Designing a minibinder against a CheY-like receiver domain

The target is the CheY-like receiver portion of a Thermodesulfobacteriota response regulator that also has AAA-type ATPase and DNA-binding domains. The binding site spans both helices and loops, and mixes hydrophobic and charged side chains.

Target sequence: MTKKTILTVDDDPNIRDYLEALFTDNGYNVVTAESGDAAMELLKDLRPDLITLDVEMPDKSGPWVSRAIAKDSGLAAIPIVVITGHSELGYIIPKAAAFLAKPFDADEVLRVVRQTIGS

Starting binder, 84 residues: SEEKFKKIKKKVKDVLDKYIKEVAEEYSEESAKMMARYQKAMQLTKSPEVFLFIIAHLLDFVKDEVGEEVAERLKKDIEKVLNQ

The two are predicted to dock like this:
């Protein structure tokens, strides 16, 4: 069985490293992006099974990335799990499959991801 | 102050009500609905920093999805409120 691939987008290297290790240790392939621009560049060729997306990135942030994905028919079906420290920011990404509030723990992250991907 | 922030939020809401109506009538009902979601997030937040973040991304949305001229007008009208 081919491992599911998660693209994790966050400008905080500590969060990228944490999520990469967590998902790798739990049987996922992981690709990381430090910005919205980097994520969109990767998505030219990468088709992940799920994207985790930080809202509060500088420049091309979570809302921008979410809009760009929704407009691309090849990407629009990929579920996005939004990561945010502020729950009201969920209103500005209406097609998010789920939300993870910062701070989060390993069990919460894995539960949301498994439920979203379908295990 | 909290009182000043509440007054600013109300004034920004009044500005956005006009632009949401304009966008719905002249451009796109779907874009106007999305602007209303930004407005909702602005009214819910208690953080001035998050409020400004939402404004910045609303302006990006309007520039990209409605038009640069509308985005510039909206930006100037919001700045008048913020600089009062």
């Amino acid at each position: 069985m081919t491992k599911k691939t998660i693209l994790t987008v966050d400008d905080d290297p500590n969060i990228r490293d944490y999520l990469e290790a967590l998902f790798t240790d739990n049987g996922y392939n992981v690709v990381t992006a430090e910005s919205g621009d980097a994520a969109m560049e990767l998505l030219k060729d990468l088709r992940p099974d799920l994207i985790t997306l930080d809202v509060e990135m500088p420049d091309k942030s979570g809302p921008w990335v979410s809009r760009a994905i929704a407009k691309d028919s090849g990407l629009a079906a990929i579920p996005i799990v939004v990561i945010t420290g502020h729950s009201e920011l969920g209103y500005i990404i209406p097609k998010a499959a789920a939300f993870l509030a910062k701070p989060f723990d390993a069990d919460e992250v894995l539960r949301v991801v498994r439920q979203t991907i379908g295990s | 102050s909290e009182e000043k922030f509440k007054k600013i939020k109300k004034k920004v809401k009044d500005v956005l009500d006009k632009y949401i109506k304009e966008v719905a009538e002249e451009y796109s009902e779907e874009s106007a609905k999305m602007m209303a979601r930004y407005q909702k997030a602005m009214q819910l937040t208690k953080s001035p920093e998050v409020f400004l973040f939402i404004i910045a991304h609303l302006l990006d949305f309007v520039k990209d999805e409605v038009g640069e001229e509308v985005a510039e007008r909206l930006k100037k009208d919001i700045e008048k409120v913020l600089n009062q």

The structures and outcomes here are all computed, so however reasonable an effect sounds, nobody has measured it. Each design is compared with the parent sequence, meaning the best one so far. Mutations are always in the binder, whose second and third helices face the site.

The first design combines Val50 to Gly and Asp64 to Ala in helix 3. Val50 rests against target His86, Glu88 and Leu89, and Asp64 forms a salt bridge with target Arg67. The pair comes out far behind in the prediction, with no reliable bound arrangement. Lost packing, lost charge pairing or glycine's helix-loosening tendency could each be responsible.

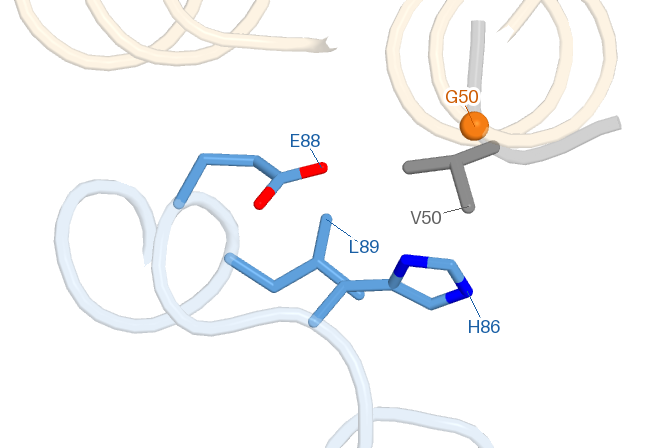
Val50 to Gly near target His86, Glu88 and Leu89, with the old side chain gray, the new one orange and target residues blue. Throughout, dashed lines are the polar contacts of just the one model drawn; the description keeps to bonds found in a majority of the models.

Next is His57 to Glu, where the helix 3 histidine hydrogen bonds to target Ser61. By the model, this design is far more likely to bind, and it becomes the parent sequence. Glu57 makes the same hydrogen bond, so the contacts don't explain the gain. Perhaps the histidine ring fits poorly here.

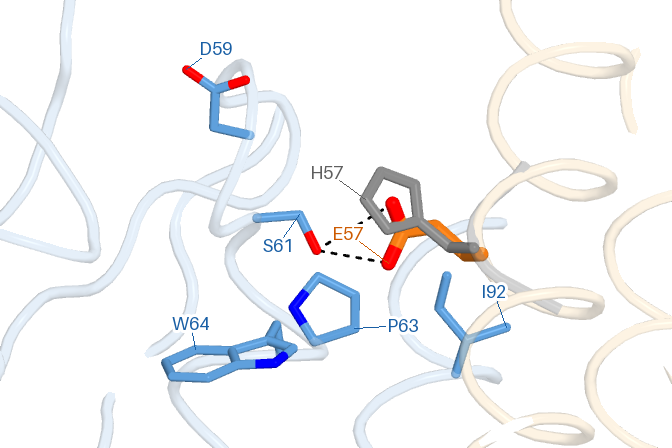
His57 to Glu near target Ser61, Pro63 and Ile92.

Phe53 to Tyr adds a hydroxyl to a helix 3 ring lying against target Val55, Glu56 and Leu89. It scores below the parent sequence. The tyrosine still touches Glu56 and Leu89, but swaps packing on Val55 for a hydrogen bond to its backbone. That bond may not repay the cost of burying a polar group.

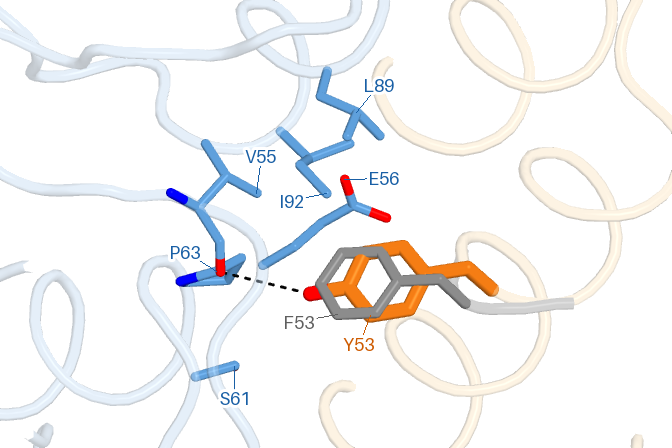
Phe53 to Tyr among target Val55, Glu56 and Leu89.

In helix 2, Tyr38 to Gln replaces a ring that sits on target Ile92. The prediction puts it far behind. Glutamine still reaches Ile92, but a flexible polar chain probably covers that hydrophobic surface less well than a broad ring.

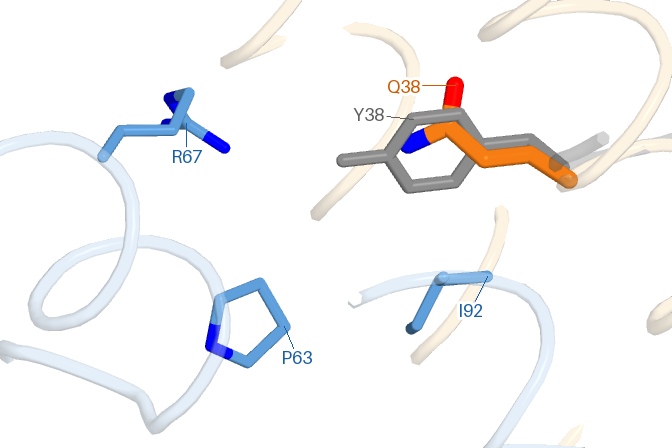
Tyr38 to Gln near target Pro63, Arg67 and Ile92.

Glu65 to Phe changes a helix 3 acid that pairs with target Lys71. This design is less likely to bind, by the model. Phe65 leans on target Arg67 and Lys71, but its salt bridge is gone, as is the one between binder Asp64 and Arg67. This basic patch seems to prefer opposite charge to hydrophobic contact.

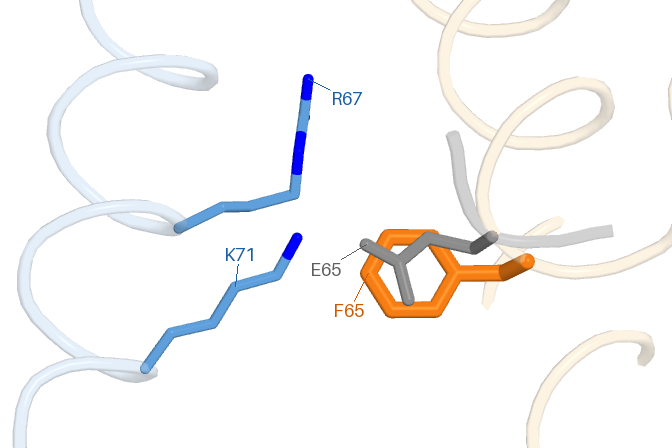
Glu65 to Phe beside target Arg67 and Lys71.

Thr45 to Ile and Lys46 to Tyr both fall in the loop between helices 2 and 3. Thr45 touches and hydrogen bonds to target Glu88, while Lys46 has no consistent partner. Together they score far below the parent sequence. Ile45 keeps the touch but cannot make the hydrogen bond, and Tyr46 finds no lasting contact. The missing hydroxyl at 45 is a plausible cause, though the two mutations can't be separated.

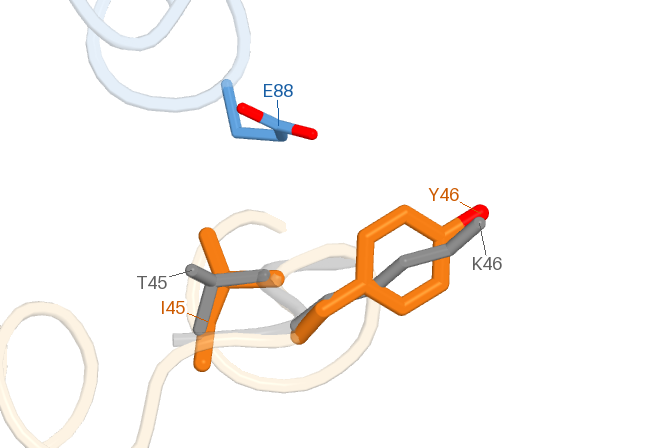
Thr45 to Ile and Lys46 to Tyr near target Glu88.

Another design pairs Arg37 to Asn in helix 2 with Glu49 to Arg in helix 3. Arg37 lies against target Tyr91 and Pro94 and hydrogen bonds to the Tyr91 backbone, whereas Glu49 makes no stable target contact. The design comes out ahead in the prediction, and both mutations join the parent sequence. Asn37 only grazes Tyr91, Ile92 and Pro94, but Arg49 gains a salt bridge with target Glu56 and a hydrogen bond to His86. Replacing an acid with a base near Glu56 makes electrostatic sense, although neither mutation is tested alone.

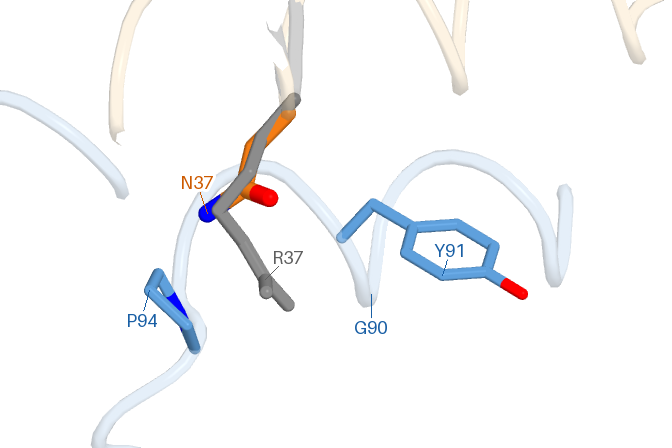
Arg37 to Asn near target Gly90, Tyr91 and Pro94.

Lys46 to Glu reverses the charge of a loop residue that now just brushes target Glu88. It scores level with the parent sequence, which stays as it is. Glu46 has no regular target contact, so charge here probably matters little.

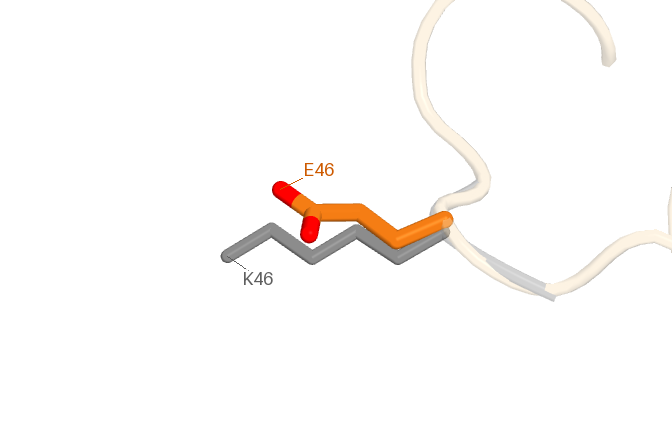
Lys46 to Glu, with no target residue close enough to draw.

Tyr38 to Phe removes the hydroxyl from the ring on target Ile92. The prediction is essentially unchanged, and tyrosine stays. Phe38 covers Ile92 too, while binder Glu57 picks up target Pro63 and binder Glu65 loses its hold on Arg67. Taken with the glutamine result, this suggests that the ring is the useful part.

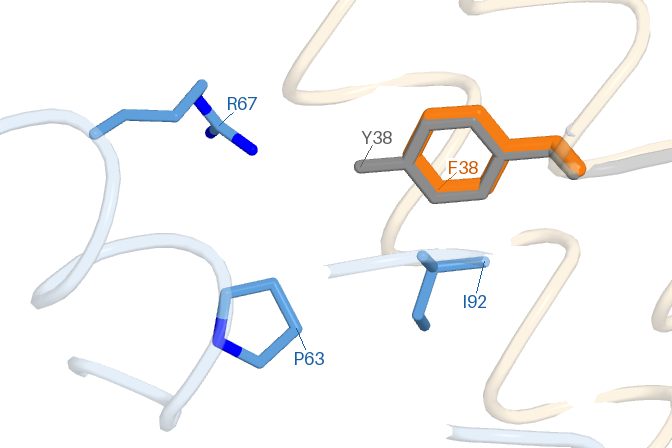
Tyr38 to Phe near target Pro63, Arg67 and Ile92.

Ala41 to Val comes together with Ile54 to Val. Ala41, in helix 2, is at the edge of contact with target Glu88, Tyr91 and Ile92, and Ile54, in helix 3, presses on Leu89. The model finds this pair less likely to bind. Val41 now nestles against Glu88 and Tyr91, but Val54 hardly reaches Leu89. Looser packing at 54 or crowding at 41 could account for the drop.

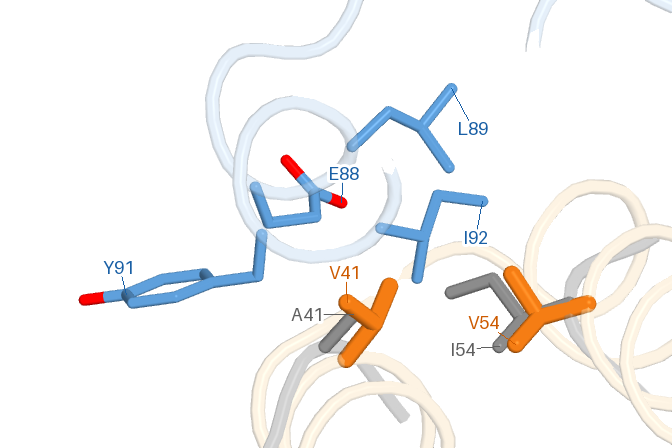
Ala41 to Val and Ile54 to Val near target Glu88, Leu89, Tyr91 and Ile92.

Leu44 to Tyr and Ile54 to Arg alter the helix 2 contact with target Tyr91 and the helix 3 contact with Leu89. This design lands far behind in the prediction, and no convincing complex forms. A long charged side chain is probably awkward against Leu89, but the bulkier tyrosine may also interfere.

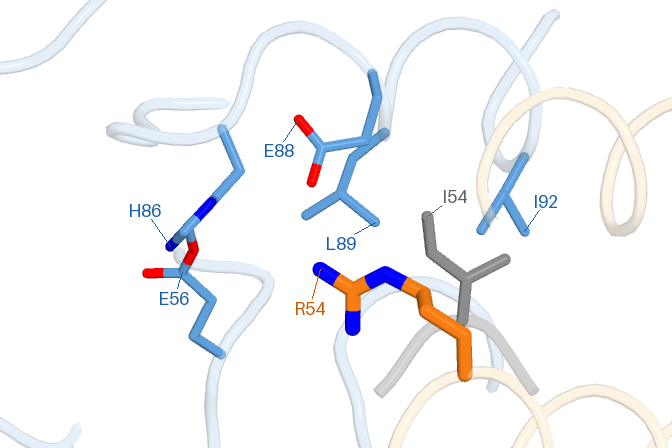
Ile54 to Arg near target His86, Glu88, Leu89 and Ile92.

Glu57 to Ala trims a side chain that hydrogen bonds to target Ser61 and, in the current parent sequence, touches Ile92. The two designs score about the same, so glutamate is kept. Ala57 makes no persistent contact, while binder Phe53 gains Ser61 and binder Leu44 gains Glu88. The hydrogen bond looks dispensable, and the earlier gain here may owe more to losing histidine than to adding glutamate.

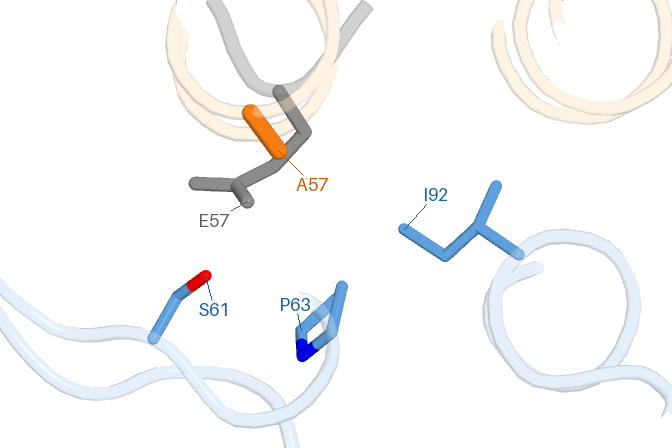
Glu57 to Ala near target Ser61, Pro63 and Ile92.

The following design has Glu30 to Tyr, at a helix 2 position without a steady partner, and Phe61 to Glu, where a helix 3 ring lies against target Arg67. By the model, it is much less likely to bind. Tyr30 stays out of regular contact, and Glu61 keeps touching Arg67 and adds a salt bridge. Among other shifts, binder Met34 comes off target Ile92 and Pro94. The new charge pair may be poor compensation for the ring and that hydrophobic packing, though either mutation could be the cause.

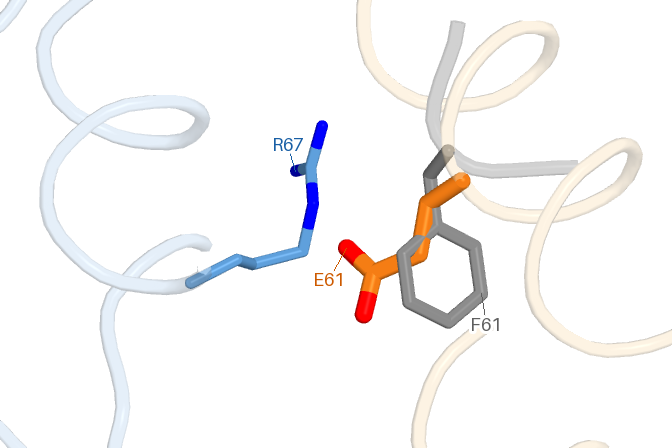
Phe61 to Glu beside target Arg67.

Tyr38 to Met is combined with Glu65 to Ile. Tyr38 covers target Ile92, and Glu65 now forms salt bridges with both Arg67 and Lys71. The result scores well below the parent sequence. Met38 still meets Ile92 and Ile65 rests on Arg67, while new salt bridges link binder Glu30 to target Lys95 and binder Asp64 to Lys71. These apparently can't offset losing the ring and the acid, each of which is also costly in a single mutation above.

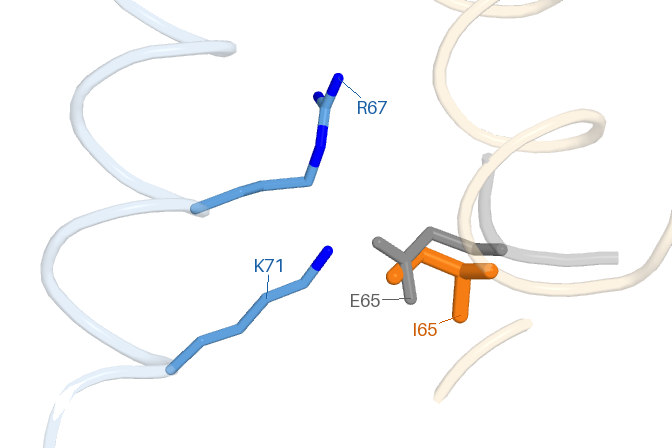
Glu65 to Ile beside target Arg67 and Lys71.

Asp64 to Glu lengthens an acid paired with target Arg67. The prediction comes out about even, and aspartate remains. Glu64 keeps the salt bridge and adds a hydrogen bond to target Trp64, but binder Glu65 loses its bridge to Arg67, so the effects may cancel.

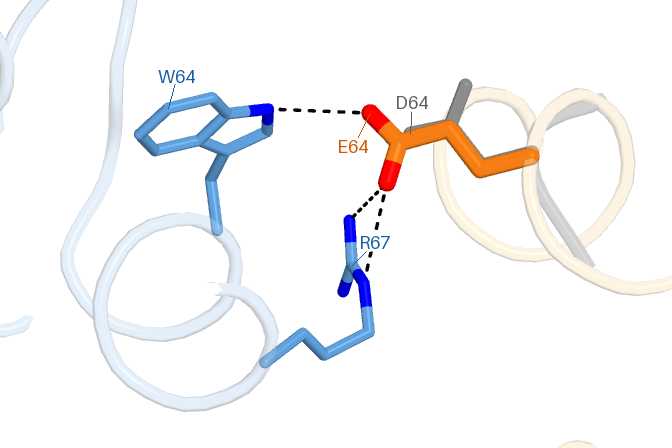
Asp64 to Glu near target Trp64 and Arg67.

Phe53 to Ala removes the ring set among target Val55, Glu56 and Leu89. It falls far behind in the prediction. Ala53 scarcely reaches Glu56, and binder Glu57 gains a contact with target Pro63. The ring's space is probably left unfilled, which together with the tyrosine result argues for a large, nonpolar side chain.

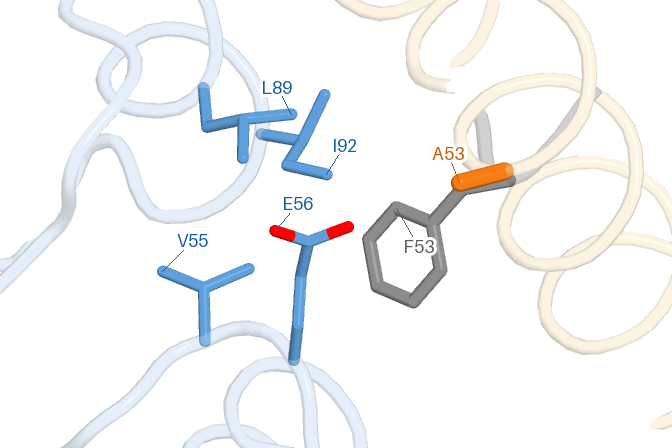
Phe53 to Ala among target Val55, Glu56, Leu89 and Ile92.

The best design overall carries Arg37 to Asn, Glu49 to Arg and His57 to Glu. It scores far above the starting binder, and its interface is predicted with confidence.

Final sequence: SEEKFKKIKKKVKDVLDKYIKEVAEEYSEESAKMMANYQKAMQLTKSPRVFLFIIAELLDFVKDEVGEEVAERLKKDIEKVLNQ

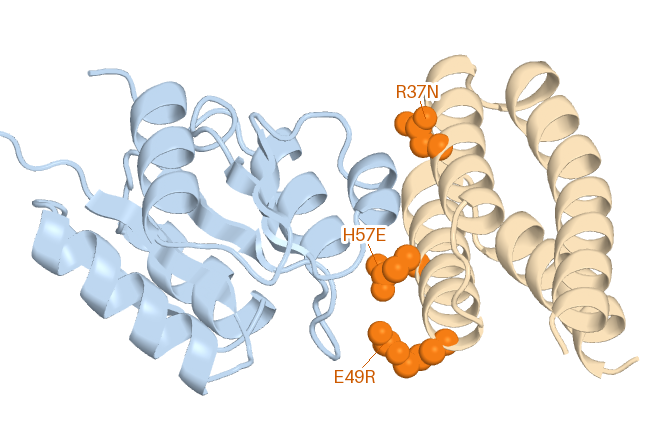
The final complex, with the target pale blue, the binder pale orange and the side chains that differ from the start as orange spheres.

For this target, the predictions favor a hydrophobic center with matched charges around it. The clearest preferences are phenylalanine at binder position 53, against target Val55, Glu56 and Leu89, and an aromatic ring at 38, over Ile92. Binder Val50 and Ile54 on Leu89, Leu44 on Tyr91, Thr45 on Glu88 and Phe61 on Arg67 also look worth keeping, though that evidence comes from paired mutations.

Around this center, the predictions favor acids at binder positions 64 and 65 facing target Arg67 and Lys71, and arginine at 49 facing Glu56, tested only alongside Asn37. Position 57 accepts glutamate or alanine, and 46 takes either charge. The things to avoid are histidine at 57, a smaller or more polar residue at 53, a flexible chain at 38 and a hydrophobic one at 65.